# Side-chain changes in a minibinder against a Lutimonas lipocalin family protein

The target was a lipocalin family protein from Lutimonas.

Target sequence: MKKIKYMLIMFVALTTAVSCTDDGTDDVNPIIGTWVLSESAEGIEISLEATFHENNKGTMVATVSFAGESASENSSFSWSTEGDQLTMTMEGETEVSTYLIVGNKLTITDDEGEITVLTRA

Starting binder sequence: KKKISRYGTSKFGQPIIRIIVRIIIKIIKKAGDDSFDDDDDDVEELLEALISIAANAAESLFS

Structure prediction before any mutation:
């Protein structure tokens, strides 16, 4: 990779970094973005897409394919993080989990030790 | 290998599994019309498969 070219681009992006809002320090929460998880079993394909937005809201899109048919459902959720704790409210239920982001993987561990691994889209 | 016990999936996954089950029911209704209440053997088989698949999907998603 050309080091000088990317350093100059980063300097220009930094001088135009006013795209970050001035209403507060906008920390780049690494959970923000879109995370996917898919599985298949016995002729059913399930795909989950969780998008964490900067406004502490999120969108879950679940898609199921079965018997040549498919359908999707969108659900909204609220979230917040404190240290390594992720709090999510979805469908009227609030859960607190431990989360860890390493590279493109988001690992969520609930208080019973069950693990969910999602991949950054 | 983890086993599902009394729908004892991750608490993070429980509302997600509920959403998945609703989608599967929606697919079953879309594939047929509303007259599936005639004790159709195919409907019973699909419902039993739905329960099994929800349990397997929960185990697979959180394993």
């Amino acid at each position: 990779m050309k080091k000088i070219k990317y350093m100059l681009i980063m300097f220009v992006a930094l001088t135009t970094a006013v795209s970050c809002t001035d209403d507060g320090t906008d920390d780049v929460n690494p959970i923000i973005g879109t995370w996917v998880l898919s599985e298949s079993a016995e002729g059913i394909e399930i795909s989950l897409e969780a998008t964490f937005h900067e406004n502490n809201k999120g969108t879950m899109v679940a898609t199921v394919s079965f018997a040549g048919e498919s359908a999707s459902e969108n659900s909204s959720f609220s979230w917040s993080t404190e240290g390594d704790q992720l709090t999510m409210t979805m469908e009227g239920e609030t859960e607190v989990s431990t989360y860890l982001i390493v590279g493109n993987k988001l690992t969520i561990t609930d208080d019973e030790g069950e693990i969910t691994v999602l991949t950054r889209a | 290998k983890k086993k599902i016990s009394r729908y004892g999936t991750s608490k993070f996954g429980q509302p997600i599994i509920r959403i998945i089950v609703r989608i599967i029911i929606k697919i079953i209704k879309k594939a047929g019309d509303d007259s599936f209440d005639d004790d159709d053997d195919d409907v019973e088989e699909l419902l039993e498969a739905l329960i099994s698949i929800a349990a397997n999907a929960a185990e697979s998603l959180f394993s």

All structures here were modelled, so every effect on binding is a prediction rather than a measurement.

## Step 1: I27V, S52A, I53G and F62E

Together, I27V, S52A, I53G and F62E ranked worse than the starting design, which remained the incumbent. Originally, binder Ile27 in the first helix lay against target Val64, Phe66, Ser70 and Ala71, Ile53 in the second helix met target Glu42 and Ile44, and Phe62 touched target Thr116. The variant could not be placed reliably, but the loss of nonpolar surface was a plausible cause.

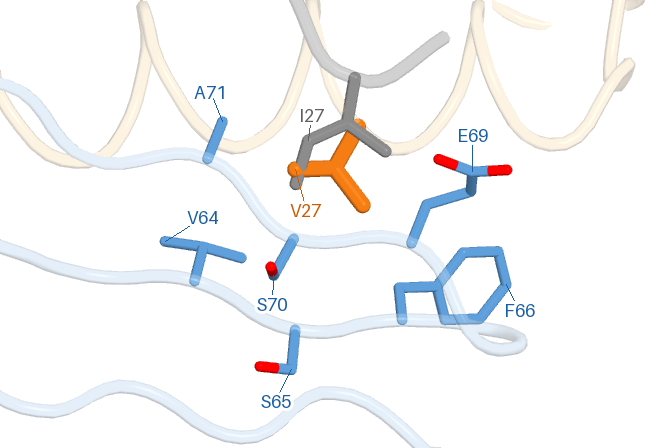
I27V beside target Val64, Phe66 and Ala71, with the old side chain gray, the new one orange and target residues blue. Dashes in these pictures mark polar contacts in a single prediction; the text goes by what most predictions agree on, which may be fewer bonds.

## Step 2: R18Y, I23V, I27V and S63A

R18Y, I23V, I27V and S63A were predicted to weaken binding and were dropped. Tyrosine removed the charge that had paired binder Arg18 with target Glu93, while the valines shortened two side chains facing target Val64 and Ala71. No dependable structure showed which loss mattered.

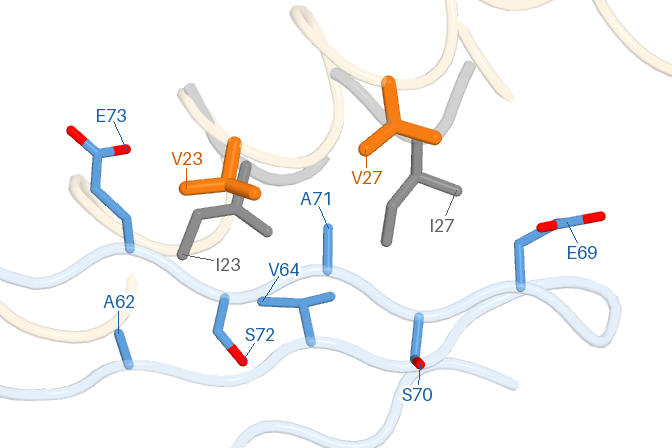
I23V and I27V overlaid on the earlier pose, near target Val64, Ala71 and Glu73.

## Step 3: F12I and A57I

Combining F12I with A57I left the ranking about level, and the incumbent stayed. Binder Phe12 had rested on target Met88, Ile108 and Thr116, whereas Ala57 only grazed target Ile46. Where the new isoleucines sat was uncertain.

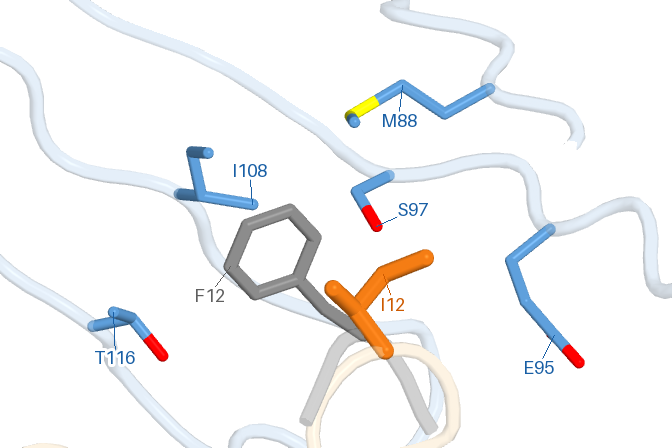
F12I overlaid on the earlier pose, near target Met88, Ile108 and Thr116.

## Step 4: K2R, K11R, I24E and F62Y

The variant with K2R, K11R, I24E and F62Y was a poorer predicted binder and was discarded. Binder Lys11 had formed a salt bridge with target Asp111, and Ile24 had brushed target Val64. A charge beside that valine may have been unfavorable, although no reliable pose supported this inference.

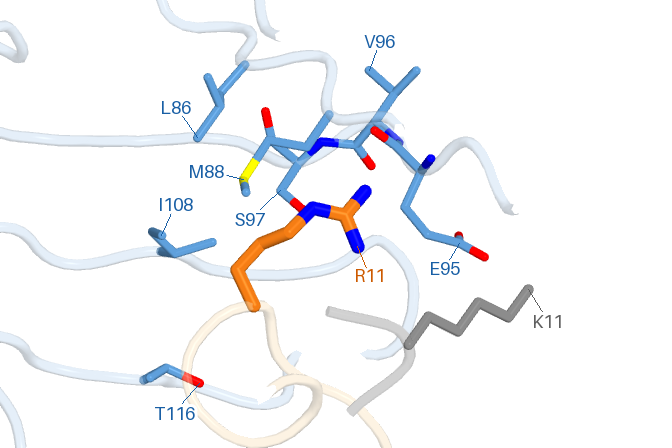
K11R overlaid on the earlier pose, near target Met88, Glu95 and Ile108.

## Step 5: S63N

S63N made little difference to predicted affinity and was not kept. The binder's last residue traded a marginal contact with target Ile115 for an equally faint one with Glu114.

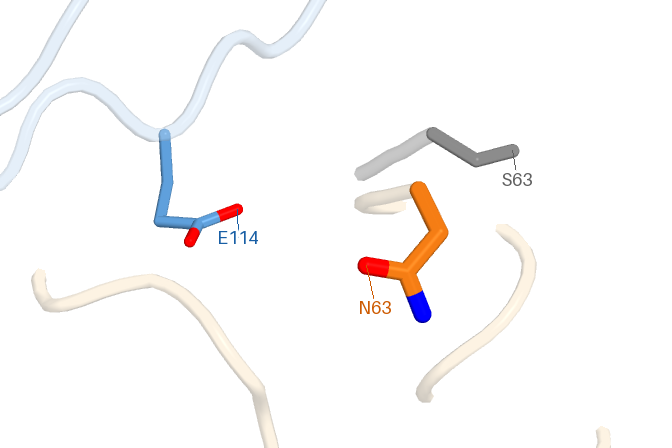
S63N beside target Glu114.

## Step 6: I23A

On its own, I23A ranked about the same as the incumbent, which was retained. Alanine still reached target Val64 and Glu73 but gave up Ala62, Ala71 and Ser72. Meanwhile, binder Ile19 left target Glu91 and gained Met60 and Ser75, perhaps offsetting the loss.

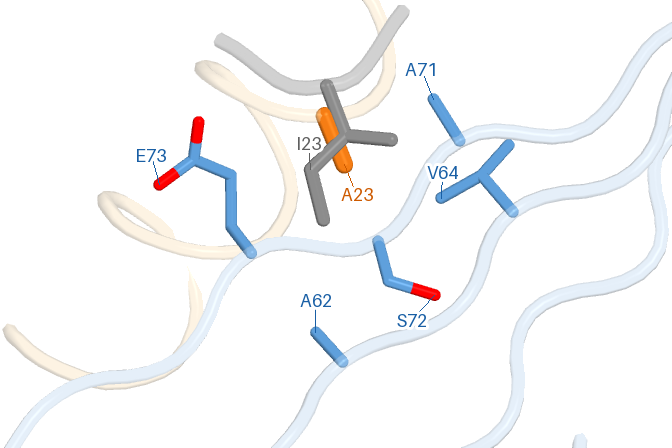
I23A near target Ala62, Val64, Ala71 and Glu73.

## Step 7: I19M, I23A, A57I and S60R

I19M, I23A, A57I and S60R were predicted to strengthen binding, and all were carried forward. Binder Met19, longer and more flexible than isoleucine, spread over target strand residues Met60 to Ala62 and Glu73 to Ser75, while Ala23 sat against target Val64 and Ala71.

In the binder's second helix, Ile57 reached target Glu39 to Ala41, Ile44 and Ile46, a surface that alanine had hardly touched. Arg60 kept serine's contact with target Glu39, adding a salt bridge to it and a hydrogen bond to the backbone of target Ser40. Fuller packing and charge pairing probably outweighed the contacts lost around binder positions 10 to 12, but no single change could be credited.

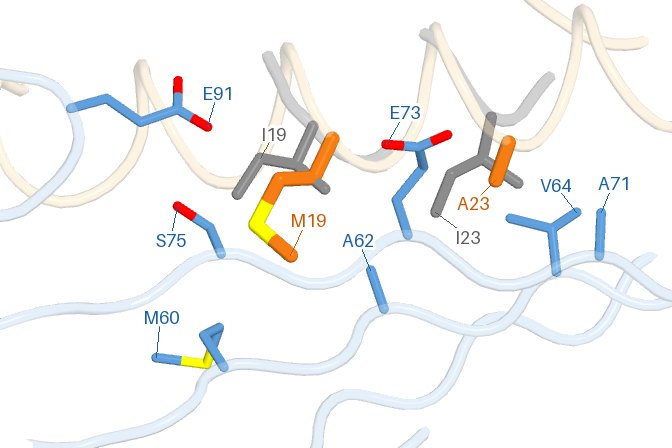
I19M and I23A near target Met60, Ala62, Val64 and Glu73.

## Step 8: F12I and L61M

The pair F12I and L61M ranked better, giving a new incumbent. Binder Ile12 kept target Met88 and Glu95, exchanged Ile108 for Thr89 and Met90, and gained a backbone hydrogen bond to Glu95. Binder Met61 added target Ile46 to leucine's contacts with Leu37 to Glu39 and Leu48. Either reshaped side chain may have fitted its strand surface more closely.

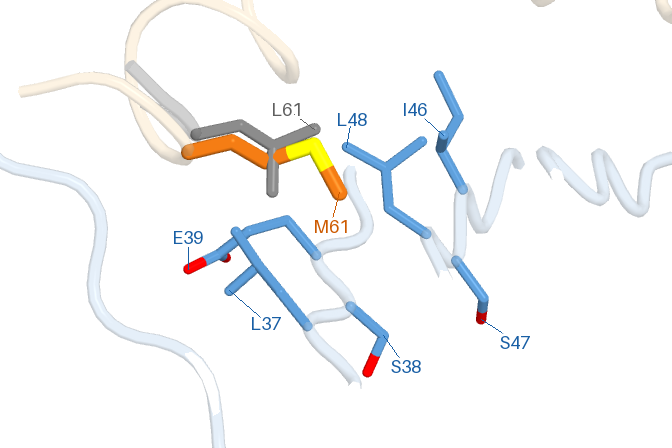
L61M near target Leu37, Glu39, Ile46 and Leu48.

## Step 9: K11R, M19F, R22E and K26D

K11R, M19F, R22E and K26D were expected to reduce affinity sharply and were rejected. Binder Arg22 had formed salt bridges with target Glu73 and Glu91, and Lys26 with target Glu73. Reversing both charges probably brought repulsion, and a rigid ring may have fitted poorly in place of Met19, though the variant's pose was unresolved.

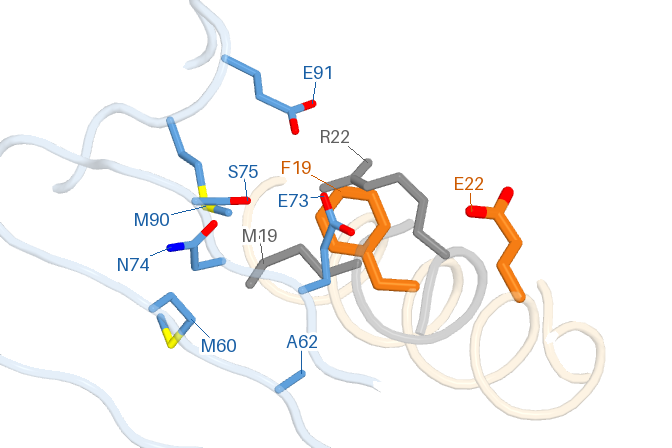
M19F and R22E near target Met60, Glu73 and Glu91.

## Step 10: I24R

The single change I24R ranked far worse, so the incumbent stood. Binder Ile24 had made a nonpolar contact with target Val64. Although arginine could not be located with confidence, the result suggested that a charged group suited this site poorly, consistent with the set containing I24E in step 4.

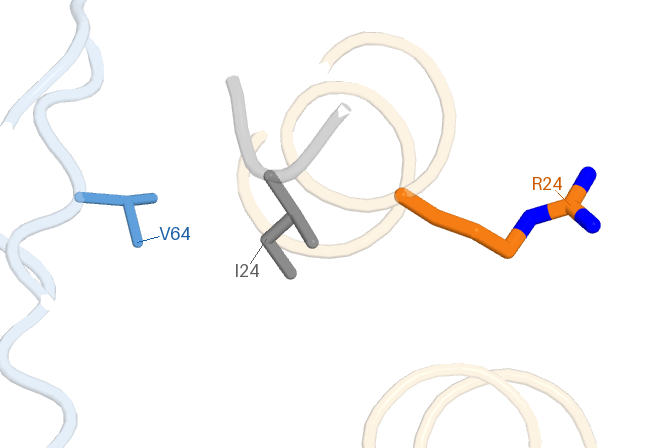
I24R overlaid on the earlier pose, beside target Val64.

## Step 11: K3V, A23W, I27S and R60W

K3V, A23W, I27S and R60W were predicted to destabilize the complex greatly and were set aside. No trustworthy pose emerged. Tryptophan may have crowded the space between binder position 23 and target Val64 and Ala71, serine offered less surface to target Phe66, and the salt bridge from Arg60 to target Glu39 became impossible.

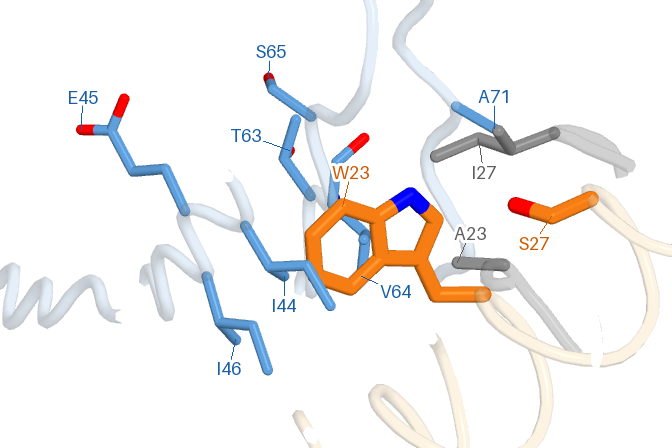
A23W and I27S overlaid on the earlier pose, near target Ile46, Val64 and Ala71.

## Step 12: G8R, I20L, R60N and F62R

With G8R, I20L, R60N and F62R, the design was a far poorer predicted binder and was not kept. Binder Leu20 still met target Ile46, and position 8 stayed out of steady contact. However, Asn60 lost the hold on target Glu39, and Arg62 lost phenylalanine's packing against target Leu48 and Thr116. The binder also shifted, suggesting that these C-terminal contacts had helped anchor it.

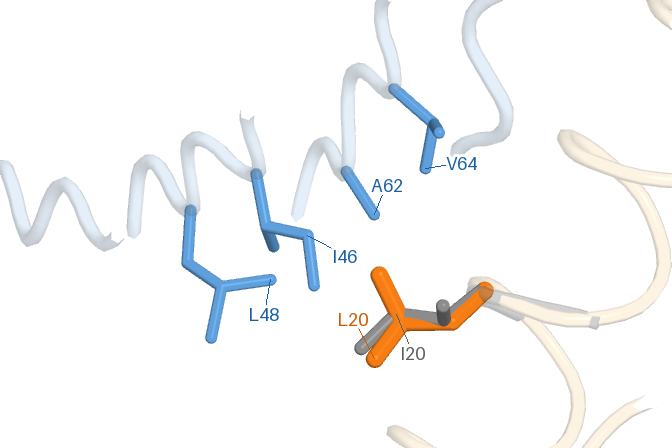
I20L near target Ile46, Leu48, Ala62 and Val64.

## Step 13: G13I

G13I was expected to enhance affinity and entered the incumbent. Neither residue touched the target steadily. Elsewhere, binder Lys11 gained a backbone hydrogen bond to target Glu95, and Ile16 lost target Met90. These contacts did not clearly explain the gain, although replacing a flexible glycine may have steadied the first helix.

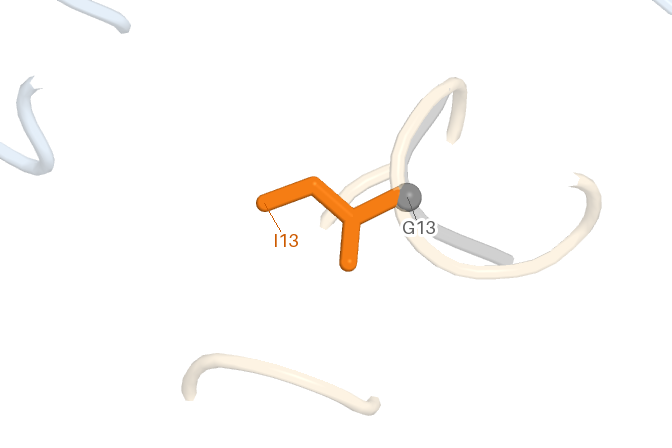
G13I, with no target residue close enough to be drawn.

## Step 14: I16S, A23V, L50Y and R60L

A large weakening of binding was predicted for I16S, A23V, L50Y and R60L, and none was retained. Binder Ile16 had lain against target Leu48 and Met60, Leu50 against target Ile44 and Phe66, and Arg60 against target Glu39. The new arrangement was uncertain, but serine would cover less nonpolar surface, tyrosine would need more room, and leucine could not pair with an acid.

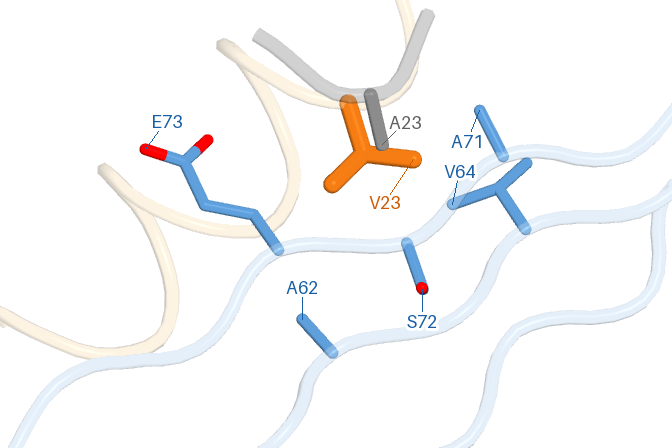
A23V near target Ala62, Val64 and Ala71.

## Step 15: S10G, A31I, A49Y and N56E

S10G, A31I, A49Y and N56E produced a better predicted binder, which became the incumbent. Binder Gly10 replaced serine's hydrogen bond to target Glu95 with a backbone bond to Glu93. Its neighbor Lys11 gave up its earlier contacts for salt bridges with target Glu95, Asp110 and Asp111. Binder Ile31 newly reached target Phe66, while Tyr49 and Glu56 only skimmed the target. The added charge pairing and nonpolar packing were both plausible contributors.

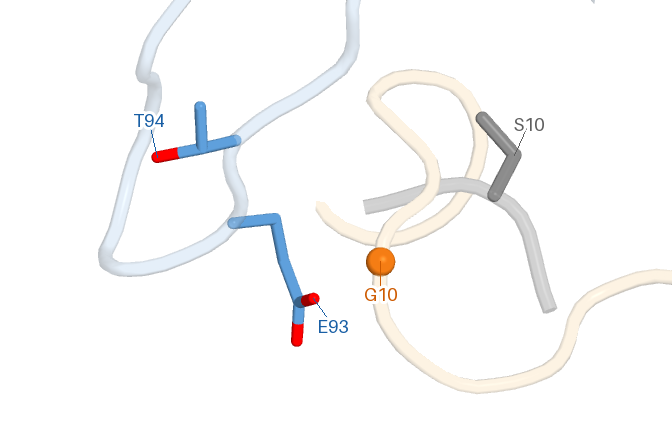
S10G near target Glu93 and Thr94, with the old binder overlaid on the new pose.

## Step 16: I20V and R60P

I20V with R60P ranked far worse and was discarded. Binder Val20 preserved the contact with target Ile46, but Pro60 lost the salt bridge to target Glu39 and the hydrogen bond to Ser40. Binder Ile53, Ile57 and Met61 also lost some packing, as might follow if proline distorted the second helix.

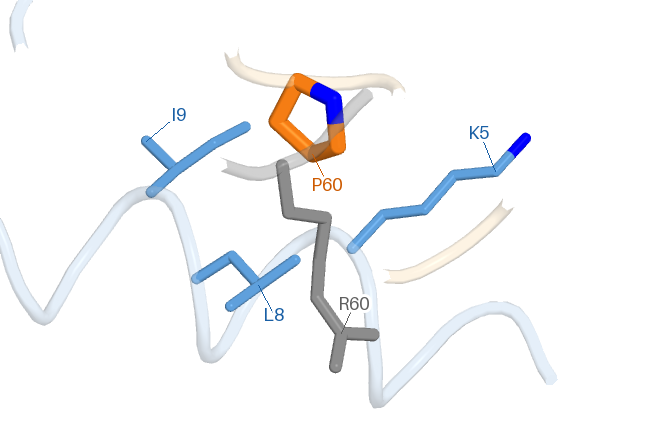
R60P near target Lys5, Leu8 and Ile9, with the old binder overlaid on the new pose.

## Step 17: M19L, R22F, A54P and F62M

Expected affinity fell steeply with M19L, R22F, A54P and F62M, leaving the incumbent in place. Phenylalanine could not reproduce the salt bridges from binder Arg22 to target Glu73 and Glu91, leucine lacked the reach of Met19, and proline risked breaking the second helix. Without a credible pose, these remained inferences.

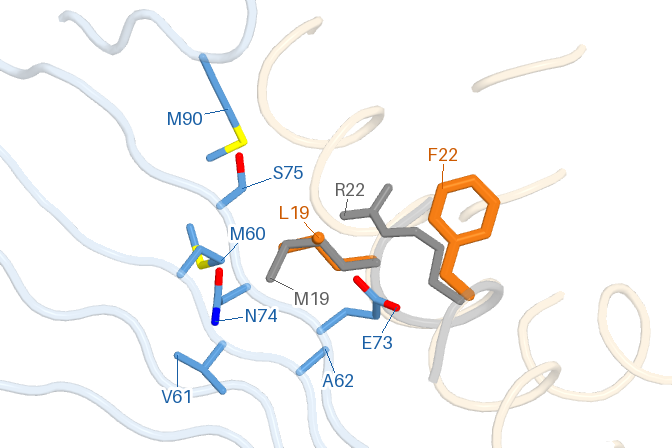
M19L and R22F near target Met60, Glu73 and Met90.

## Step 18: G10S, I12L, P15L and I27V

G10S, I12L, P15L and I27V left predicted binding essentially unchanged and were not adopted. Binder Leu12 still met target Met88, Leu15 kept proline's partners (target Met90, Glu91 and Glu93), and Val27 stayed on target Val64. Binder Ser10 bonded to target Glu95 again, while Lys11 swapped its salt bridges for other contacts, so gains and losses may have balanced.

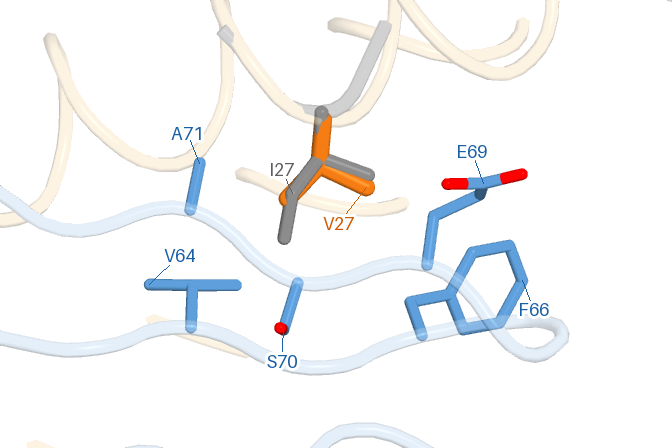
I27V near target Val64, Phe66 and Ser70, with the old binder overlaid on the new pose.

## The final design and the target's preferences

The best design came from step 15 and ranked far better than the start, with a confidently modelled interface. It carried S10G, F12I, G13I, I19M, I23A, A31I, A49Y, N56E, A57I, S60R and L61M.

Final binder sequence: KKKISRYGTGKIIQPIIRMIVRAIIKIIKKIGDDSFDDDDDDVEELLEYLISIAAEIAERMFS

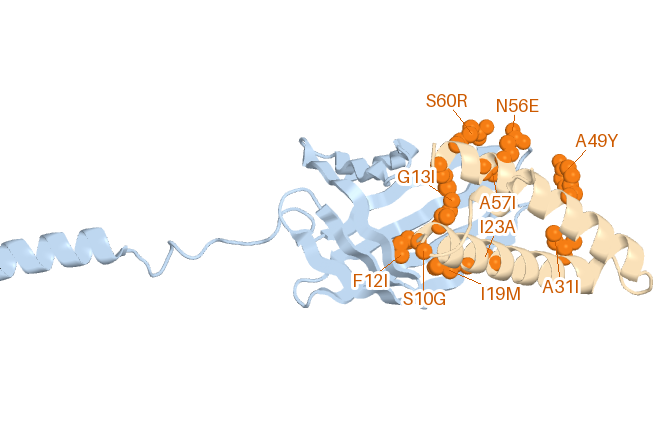
The final complex, with the target pale blue, the binder pale orange and side chains that differ from the start as orange spheres.

The predictions favored nonpolar side chains laid across the target's strands. In the binder's first helix, Ile12, Ile16 and Met19 covered the region of target Leu48, Met60, Met88 and Met90, while Ala23, Ile24, Ile27 and Ile31 lined target Val64 and Phe66. Binder Ile53, Ile57, Met61 and Phe62 engaged the target stretch from Leu37 to Leu48.

Around this core, the models favored positive charges facing target acids: binder Lys11 by Glu95, Asp110 and Asp111, binder Arg22 and Lys26 by Glu73, and binder Arg60 by Glu39. Modest aliphatic exchanges appeared tolerable at binder positions 12, 15, 23 and 27.

Arginine at binder position 24 was the clearest thing to avoid. On the less direct evidence of combined changes, the predictions also disfavored acids at positions 22 and 26, tryptophan at 23, serine at 16 or 27, a charge at 62, proline in the second helix and the loss of Arg60.